# Designing an antibody against a bacterial DUF427 protein

The target is a bacterial DUF427 domain-containing protein: MKPSTGNPAPGYRKHPGHRIEAKPAKERVRVTFNGEVIADSREAIKLEESGHPAVYYLPRKDVKMDRLIRSSHRTHCPFKGDAAYFSLMNGPDNAVWTYEQPYDEMSVIKDRLAFYPGKVDSIFAARE

The starting antibody Fv, numbered sequentially along each chain: VH: EVQLVQSGAEVKKPGESLKISCKGSGYTFTDYGIGWVRQMPGKGLEWMGIIFPKGGKARYSPSFQGQVTISADKSITTAYLQWSSLKASDTAMYYCARVEMKGYSHIHDLWGQGTLVTVSS VL: DIVMTQTPLSSPVTLGQPASISCRSSQSLLQADGKNQLSWLQQRPGQPPRLLIYEASKRASGVPDRFSGSGAGTDFTLKISRVEAEDVGVYYCMQTYQLPFTFGGGTKVEIK

This is the structural model for those sequences.
Amino acid sequence: MKPSTGNPAPGYRKHPGHRIEAKPAKERVRVTFNGEVIADSREAIKLEESGHPAVYYLPRKDVKMDRLIRSSHRTHCPFKGDAAYFSLMNGPDNAVWTYEQPYDEMSVIKDRLAFYPGKVDSIFAARE
Amino acid sequence: EVQLVQSGAEVKKPGESLKISCKGSGYTFTDYGIGWVRQMPGKGLEWMGIIFPKGGKARYSPSFQGQVTISADKSITTAYLQWSSLKASDTAMYYCARVEMKGYSHIHDLWGQGTLVTVSS
Amino acid sequence: DIVMTQTPLSSPVTLGQPASISCRSSQSLLQADGKNQLSWLQQRPGQPPRLLIYEASKRASGVPDRFSGSGAGTDFTLKISRVEAEDVGVYYCMQTYQLPFTFGGGTKVEIK
Repeated sequence: MKPSTGNPAPGYRKHPGHRIEAKPAKERVRVTFNGEVIADSREAIKLEESGHPAVYYLPRKDVKMDRLIRSSHRTHCPFKGDAAYFSLMNGPDNAVWTYEQPYDEMSVIKDRLAFYPGKVDSIFAARE
Repeated sequence: EVQLVQSGAEVKKPGESLKISCKGSGYTFTDYGIGWVRQMPGKGLEWMGIIFPKGGKARYSPSFQGQVTISADKSITTAYLQWSSLKASDTAMYYCARVEMKGYSHIHDLWGQGTLVTVSS
Repeated sequence: DIVMTQTPLSSPVTLGQPASISCRSSQSLLQADGKNQLSWLQQRPGQPPRLLIYEASKRASGVPDRFSGSGAGTDFTLKISRVEAEDVGVYYCMQTYQLPFTFGGGTKVEIK
């Protein structure tokens, strides 16, 4: 458990052995939808969490934000915080999530965007 | 000239169908959204939904989901609002608006003249 | 849904005097790019709505500089520095922060 200075994740009280690693990805990550590259980043954070596939969190500067529209959907993670969601403008609802006020332990993914693989055409991650 | 021109006023009876139109001209139709707004007599504005003509996807306010259909035909730069079975409570003025998508902003920068729909027995 | 509350409901104003209209949202309209997703619309009697202000403070093309918008987060204000006869009508705030977009209830500006 990392020391915290103001907004610690409460999930570690119940699950002190839960592990999340969030590090700069070595891969270039591209996301496609309707035949268009809607995100292309060399600065993604790769998040690895016990029992889950890896998730790439992309900086918004590398995403075509005008292809997204904010929804009222919210979810909560006791390790990361409250997630906000965007829908693809011409696609599925709630295809993109973000933590805009994450717990201290997840500050590295603040404001970054993650995509549901089932709601886009592809998420390609490859080392160059 | 950049404009939105709506179809003319309609007088209908309950149970009838109706499709009203909003034609955009003077701009690239598929670069913008088209929103629909209801104004009941003497009342304020109510957002009904929006269509993004490029992909043809419509999104609705929960109050109007299942009550109307929003569509577009980009070959004639026209958006539509339609009812399968009108009710007296559908009596209102209906406006379309062009929506510029710019970053996070959705700017309703151009408005049609309105279509008055009157539904009475 | 984000609830938009306007005050006052009616604002009778002497010609040439200022008018001020308040709009409050049930949650912050501030996006991550630092812009507030709040618009002001004018509806003159018998006319469609017209965009006055977007992103809380930016005047739309062709809007006189006597109209100004201010505020951030949840509290927003439209000011008319010197009301003219053509400014009679109903003014609406509208949030475009998230779907569904929502309007305030409107403020009627009239000459007393």

All structures and binding effects here are computed, and would need confirming by experiment.

Step 1. The mutations are heavy-chain Met101 to Val, heavy-chain Tyr104 to Phe and light-chain Tyr97 to Asp. Met101 rests against the target's Met89, Tyr104 hydrogen-bonds to its Arg60 and touches its Met65 and Phe86, and Tyr97 lies against and hydrogen-bonds to its Arg70. Applied to this binder, the trio is predicted to be highly detrimental to binding, so the starting design remains the running best. No reliable bound structure emerges. Losing both tyrosine hydroxyls may contribute, but no single mutation can be blamed.

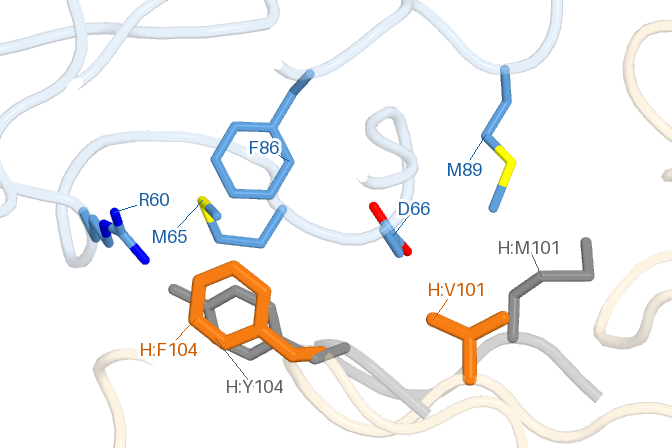
Heavy-chain Tyr104 to Phe and Met101 to Val, with old side chains in gray, new ones in orange, and target Arg60, Met65, Phe86 and Met89 in blue. The close-ups each come from a single predicted structure, whose polar contacts are dashed; the text goes by what most predictions agree on, which may be fewer bonds.

Step 2. Heavy-chain Arg59 to Ile replaces a residue that forms a salt bridge with target Asp93 and hydrogen-bonds to the target backbone at Leu88 and Gly91. If it is engineered into this binder, the target is expected to find a far looser partner, and the mutation is dropped. The variant cannot be placed on the target with any certainty. Isoleucine's side chain has neither a charge nor a hydrogen-bond donor, which probably explains the loss.

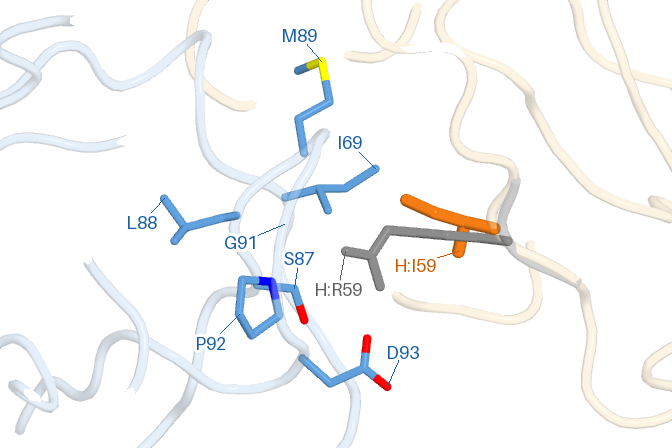
Heavy-chain Arg59 to Ile, laid onto the earlier design's pose, with target Leu88, Gly91 and Asp93.

Step 3. Heavy-chain Phe52 to Asn comes with light-chain Tyr97 to Gly and Leu99 to Tyr. Phe52 touches target Met89 and Tyr97 engages target Arg70, while Leu99 sits against target Ile69 and shares a backbone hydrogen bond with that same arginine. When these mutations enter the running best, predicted binding is greatly weakened, and the set is discarded. There is no dependable structure to inspect, but glycine may leave the arginine uncovered, and tyrosine may be too bulky for the leucine's place.

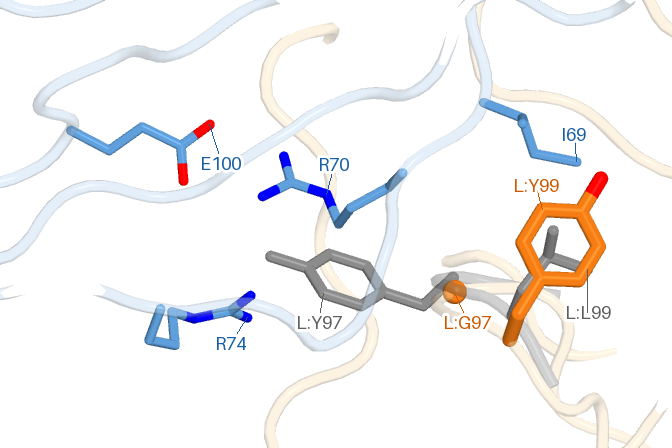
Light-chain Leu99 to Tyr and Tyr97 to Gly, laid onto the earlier design's pose, with target Ile69 and Arg70.

Step 4. This step pairs heavy-chain Gly55 to Gln with light-chain Gln98 to Lys. The Gly55 backbone hydrogen-bonds to target Asn90, and Gln98 lies along target Arg70, Ser71 and Ser72 while hydrogen-bonding to target Arg74. Once both are in the sequence, computed affinity is much lower, and neither is kept. The bound arrangement is uncertain. Lysine could be repelled by the arginines, or the heavy-chain loop could need glycine's flexibility.

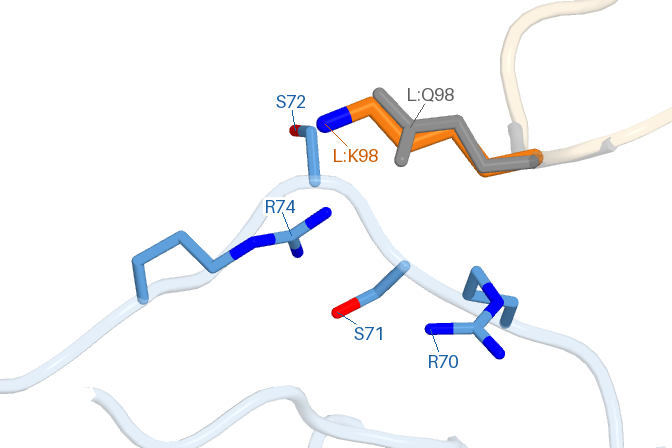
Light-chain Gln98 to Lys, laid onto the earlier design's pose, with target Arg70, Ser71, Ser72 and Arg74.

Step 5. Heavy-chain Phe52 to Asn now appears alone, removing the ring that touches target Met89. It has essentially no effect on predicted binding, and the running best stays as it is. Asn52 leans on target Asn90 and light-chain Phe101 reaches target Ile69, while heavy-chain Met101 and Tyr104 lose their packing against target Met89 and Arg60, respectively. The ring seems dispensable, which suggests that the loss in step 3 involves the light-chain mutations.

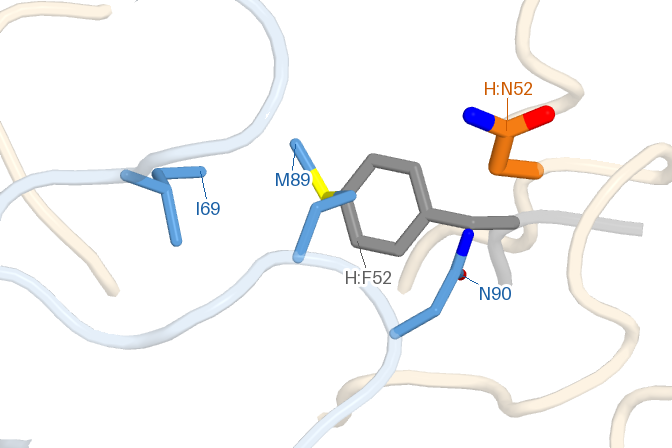
Heavy-chain Phe52 to Asn, with target Ile69, Met89 and Asn90.

Step 6. Heavy-chain Arg59 to Lys alters the residue holding target Leu88, Gly91 and Asp93, and light-chain Tyr97 to Phe removes the hydroxyl bonded to target Arg70. What the pair produces is much tighter modelled binding, making this the running best. Lys59 keeps the salt bridge and the bonds to the target backbone, and also presses against target Met89. Phe97 still covers target Arg70, without the hydrogen bond. Heavy-chain His106 gains contact with target Met89 and light-chain Phe101 with target Ile69, though heavy-chain Tyr104 loses its packing against target Arg60. A closer hydrophobic fit with the charge preserved is a plausible cause, but the two mutations' contributions cannot be separated.

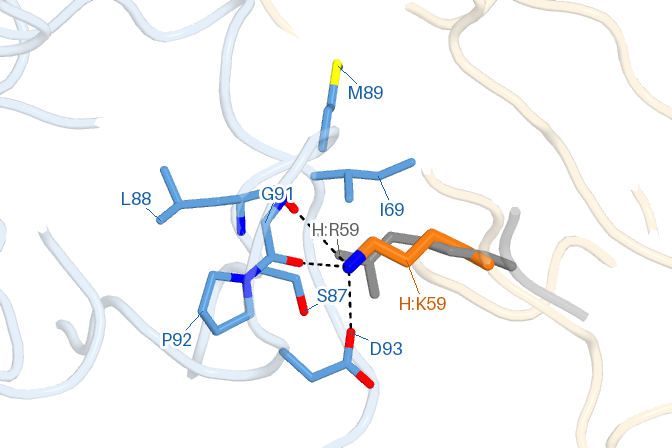
Heavy-chain Arg59 to Lys, with target Leu88, Met89, Gly91 and Asp93.

Step 7. Heavy-chain Tyr104 to Trp joins light-chain Phe97 to Arg and Leu99 to Phe. Tyr104 contacts target Arg60, Met65 and Phe86, while the light-chain pair covers target Arg70 and Ile69. Applied to the running best, the set is predicted to be very harmful to binding, and it is left behind. No convincing complex results. Arg97 would put a positive charge beside target Arg70, and the two larger side chains might crowd the interface.

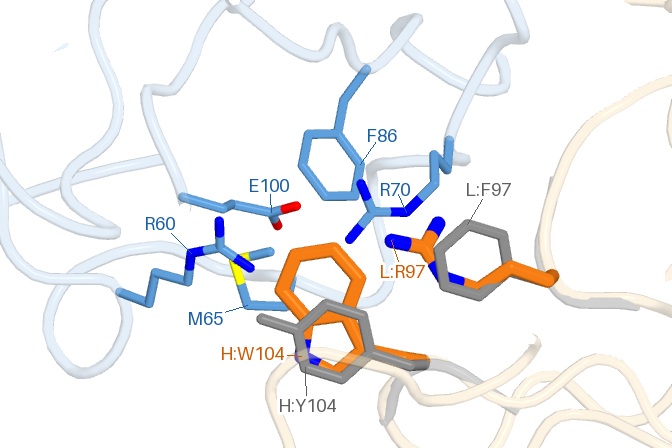
Heavy-chain Tyr104 to Trp and light-chain Phe97 to Arg, laid onto the earlier design's pose, with target Arg60, Met65, Arg70 and Phe86.

Step 8. Light-chain Gln98 to Leu changes a residue that now rests on target Arg70 and Ser72. With it engineered in, the target is predicted to find the antibody a looser partner, so glutamine stays. Leucine touches the same residues, and the contacts do not explain the drop. A polar amide may simply suit this arginine- and serine-rich surface better.

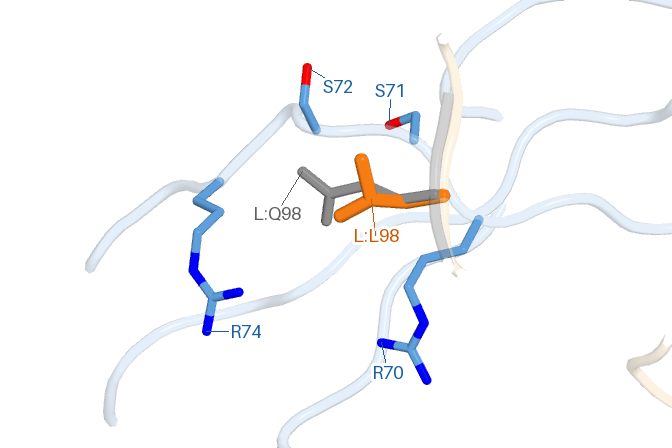
Light-chain Gln98 to Leu, with target Arg70, Ser71, Ser72 and Arg74.

Step 9. The mutations are heavy-chain His106 to Met, light-chain Phe97 to Trp and light-chain Gln98 to Ser. His106 touches target Ile69 and Met89, both light-chain residues touch target Arg70, and Gln98 also meets target Ser72. When all three are introduced, computed binding is sharply weakened, and none is carried forward. The new contacts cannot be trusted, so the cause stays open, though resizing these side chains together may spoil the fit.

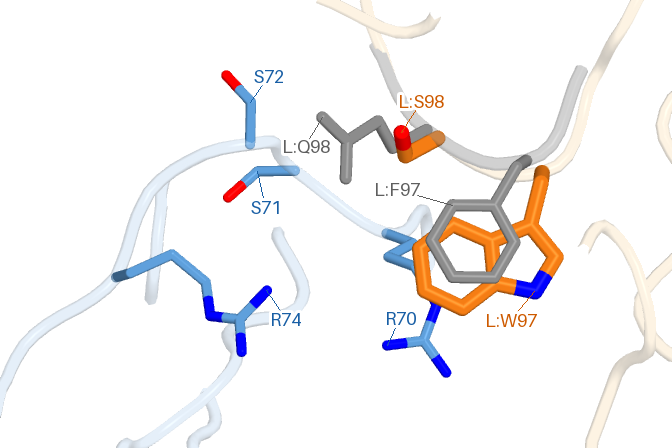
Light-chain Gln98 to Ser and Phe97 to Trp, with target Arg70, Ser71, Ser72 and Arg74.

Step 10. Light-chain Gln98 to Arg swaps out the amide beside target Arg70 and Ser72. Once it is in the sequence, affinity is expected to be far lower, and the running best is unchanged. Arg98 stretches along target Arg70, Ser71 and Ser72, but its charge lands close to target Arg74, and heavy-chain His106 loses touch with target Met89. Repulsion is the likely problem, and it would also fit the lysine in step 4.

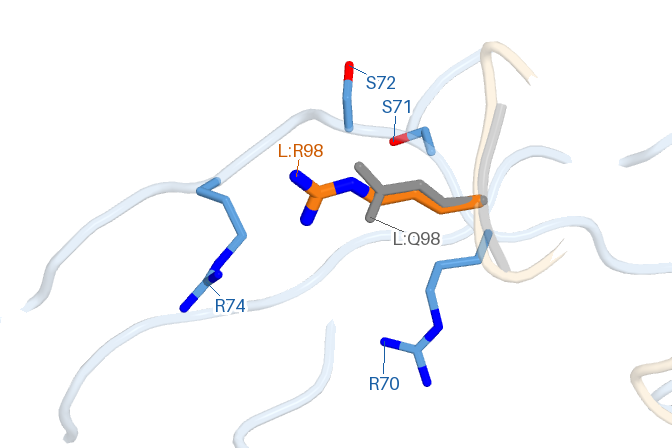
Light-chain Gln98 to Arg, with target Arg70, Ser71, Ser72 and Arg74.

Step 11. Three heavy-chain mutations fall in CDR-H2: Phe52 to Ser, Gly56 to Glu and Lys57 to His. Phe52 sits on target Met89, while Gly56 only grazes target Asn90 and Lys57 lies against it. Together they improve predicted binding and become part of the running best. Ser52 and Glu56 hydrogen-bond to target Asn90, His57 bonds to its backbone, and all three nestle against it. Ser52 also touches target Met89, and His57 target Gly91. This polar network probably outweighs the lost contacts of heavy-chain Gly55 with target Asn90 and heavy-chain His106 with target Met89, although the credit belongs to the group.

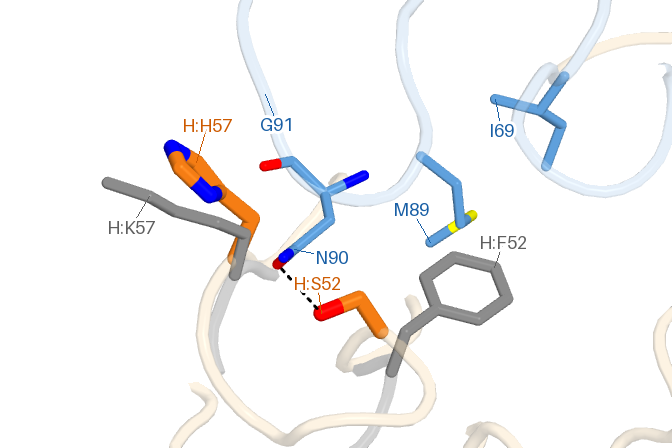
Heavy-chain Lys57 to His and Phe52 to Ser, with target Met89, Asn90 and Gly91.

Step 12. Heavy-chain Tyr104 to Glu, in CDR-H3, replaces the side chain that hydrogen-bonds to target Arg60 and touches target Met65 and Phe86. What it produces is tighter predicted binding, and it joins the running best. Glu104 forms a salt bridge with the arginine and still touches the methionine, but gives up the phenylalanine. Elsewhere, heavy-chain Gly103 gains a backbone hydrogen bond with target Asp66, heavy-chain His57 bonds further to target Asn90, and light-chain Ala32 meets target Arg60. Pairing charges appears to be worth more here than aromatic bulk.

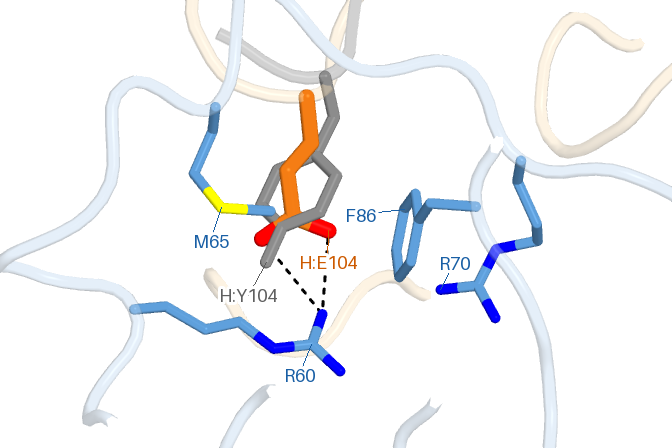
Heavy-chain Tyr104 to Glu, with target Arg60, Met65, Arg70 and Phe86.

Step 13. Light-chain Gln27 to Leu changes a CDR-L1 residue that only brushes target Arg74. Applied to this binder, it is predicted to be about neutral for binding, and it is not adopted. Leucine makes equally scant contact, and heavy-chain His57 loses a hydrogen bond to target Asn90. The position is probably too peripheral to matter much.

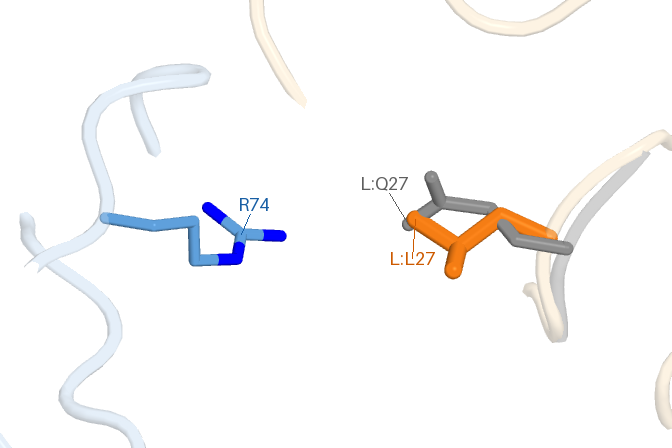
Light-chain Gln27 to Leu, with target Arg74.

Step 14. Heavy-chain Glu56 to Asn shortens a side chain that touches and hydrogen-bonds to target Asn90. If it is engineered in, the target is expected to find an essentially unchanged partner, so the running best keeps glutamate. Asn56 hardly reaches target Asn90, and heavy-chain Ser52 and His57 lose some contact with it, but heavy-chain Gly55 regains its backbone hydrogen bond there. That exchange may compensate, and it suggests that Glu56 is not essential to the gain in step 11.

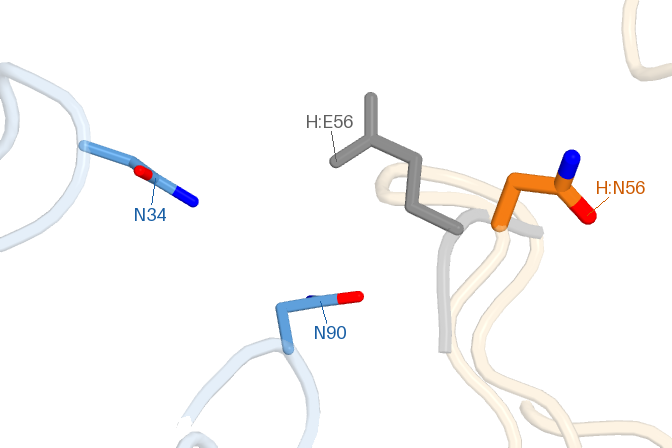
Heavy-chain Glu56 to Asn, with target Asn34 and Asn90.

The best design overall comes from step 12: VH: EVQLVQSGAEVKKPGESLKISCKGSGYTFTDYGIGWVRQMPGKGLEWMGIISPKGEHAKYSPSFQGQVTISADKSITTAYLQWSSLKASDTAMYYCARVEMKGESHIHDLWGQGTLVTVSS VL: DIVMTQTPLSSPVTLGQPASISCRSSQSLLQADGKNQLSWLQQRPGQPPRLLIYEASKRASGVPDRFSGSGAGTDFTLKISRVEAEDVGVYYCMQTFQLPFTFGGGTKVEIK

It carries heavy-chain Phe52 to Ser, Gly56 to Glu, Lys57 to His, Arg59 to Lys and Tyr104 to Glu, plus light-chain Tyr97 to Phe. Its interface is modelled with confidence, and it is predicted to bind far better than the starting design.

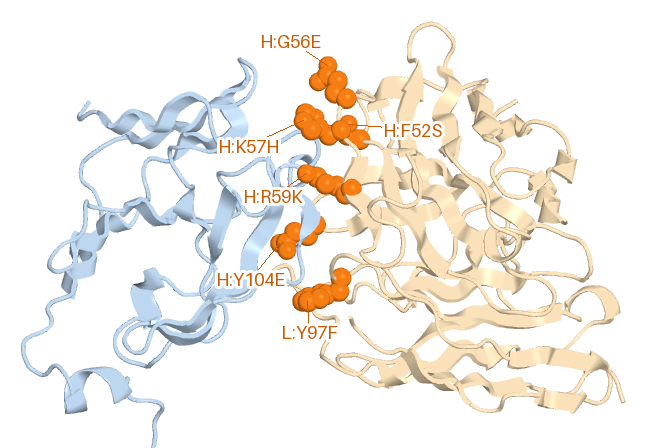
The final complex, with the target in pale blue, the antibody in pale orange and the side chains that differ from the start as orange spheres.

What does this target want from a binder? On the heavy chain, the predictions favor complementary charges: a positive side chain at 59, lysine in the best design, facing target Asp93, and glutamate at 104 facing target Arg60. They also favor polar residues around target Asn90, such as heavy-chain Ser52 and His57, with some latitude at 52 and 56. Heavy-chain Ile50 and Met101 cover target Met89, while heavy-chain His106 and light-chain Leu99 and Phe101 cover target Ile69, though none of these is tested alone.

On the light chain, the favored design has phenylalanine at 97 against target Arg70, Gln31 hydrogen-bonding to that arginine, and a neutral, polar glutamine at 98 near target Arg74. The predictions argue against leucine and especially a positive charge at light-chain 98, and against trading the charge at heavy-chain 59 for a hydrophobic side chain. Aspartate, glycine, arginine or tryptophan at light-chain 97 and aromatic rings at light-chain 99 also look risky, although that evidence comes only from combined mutations.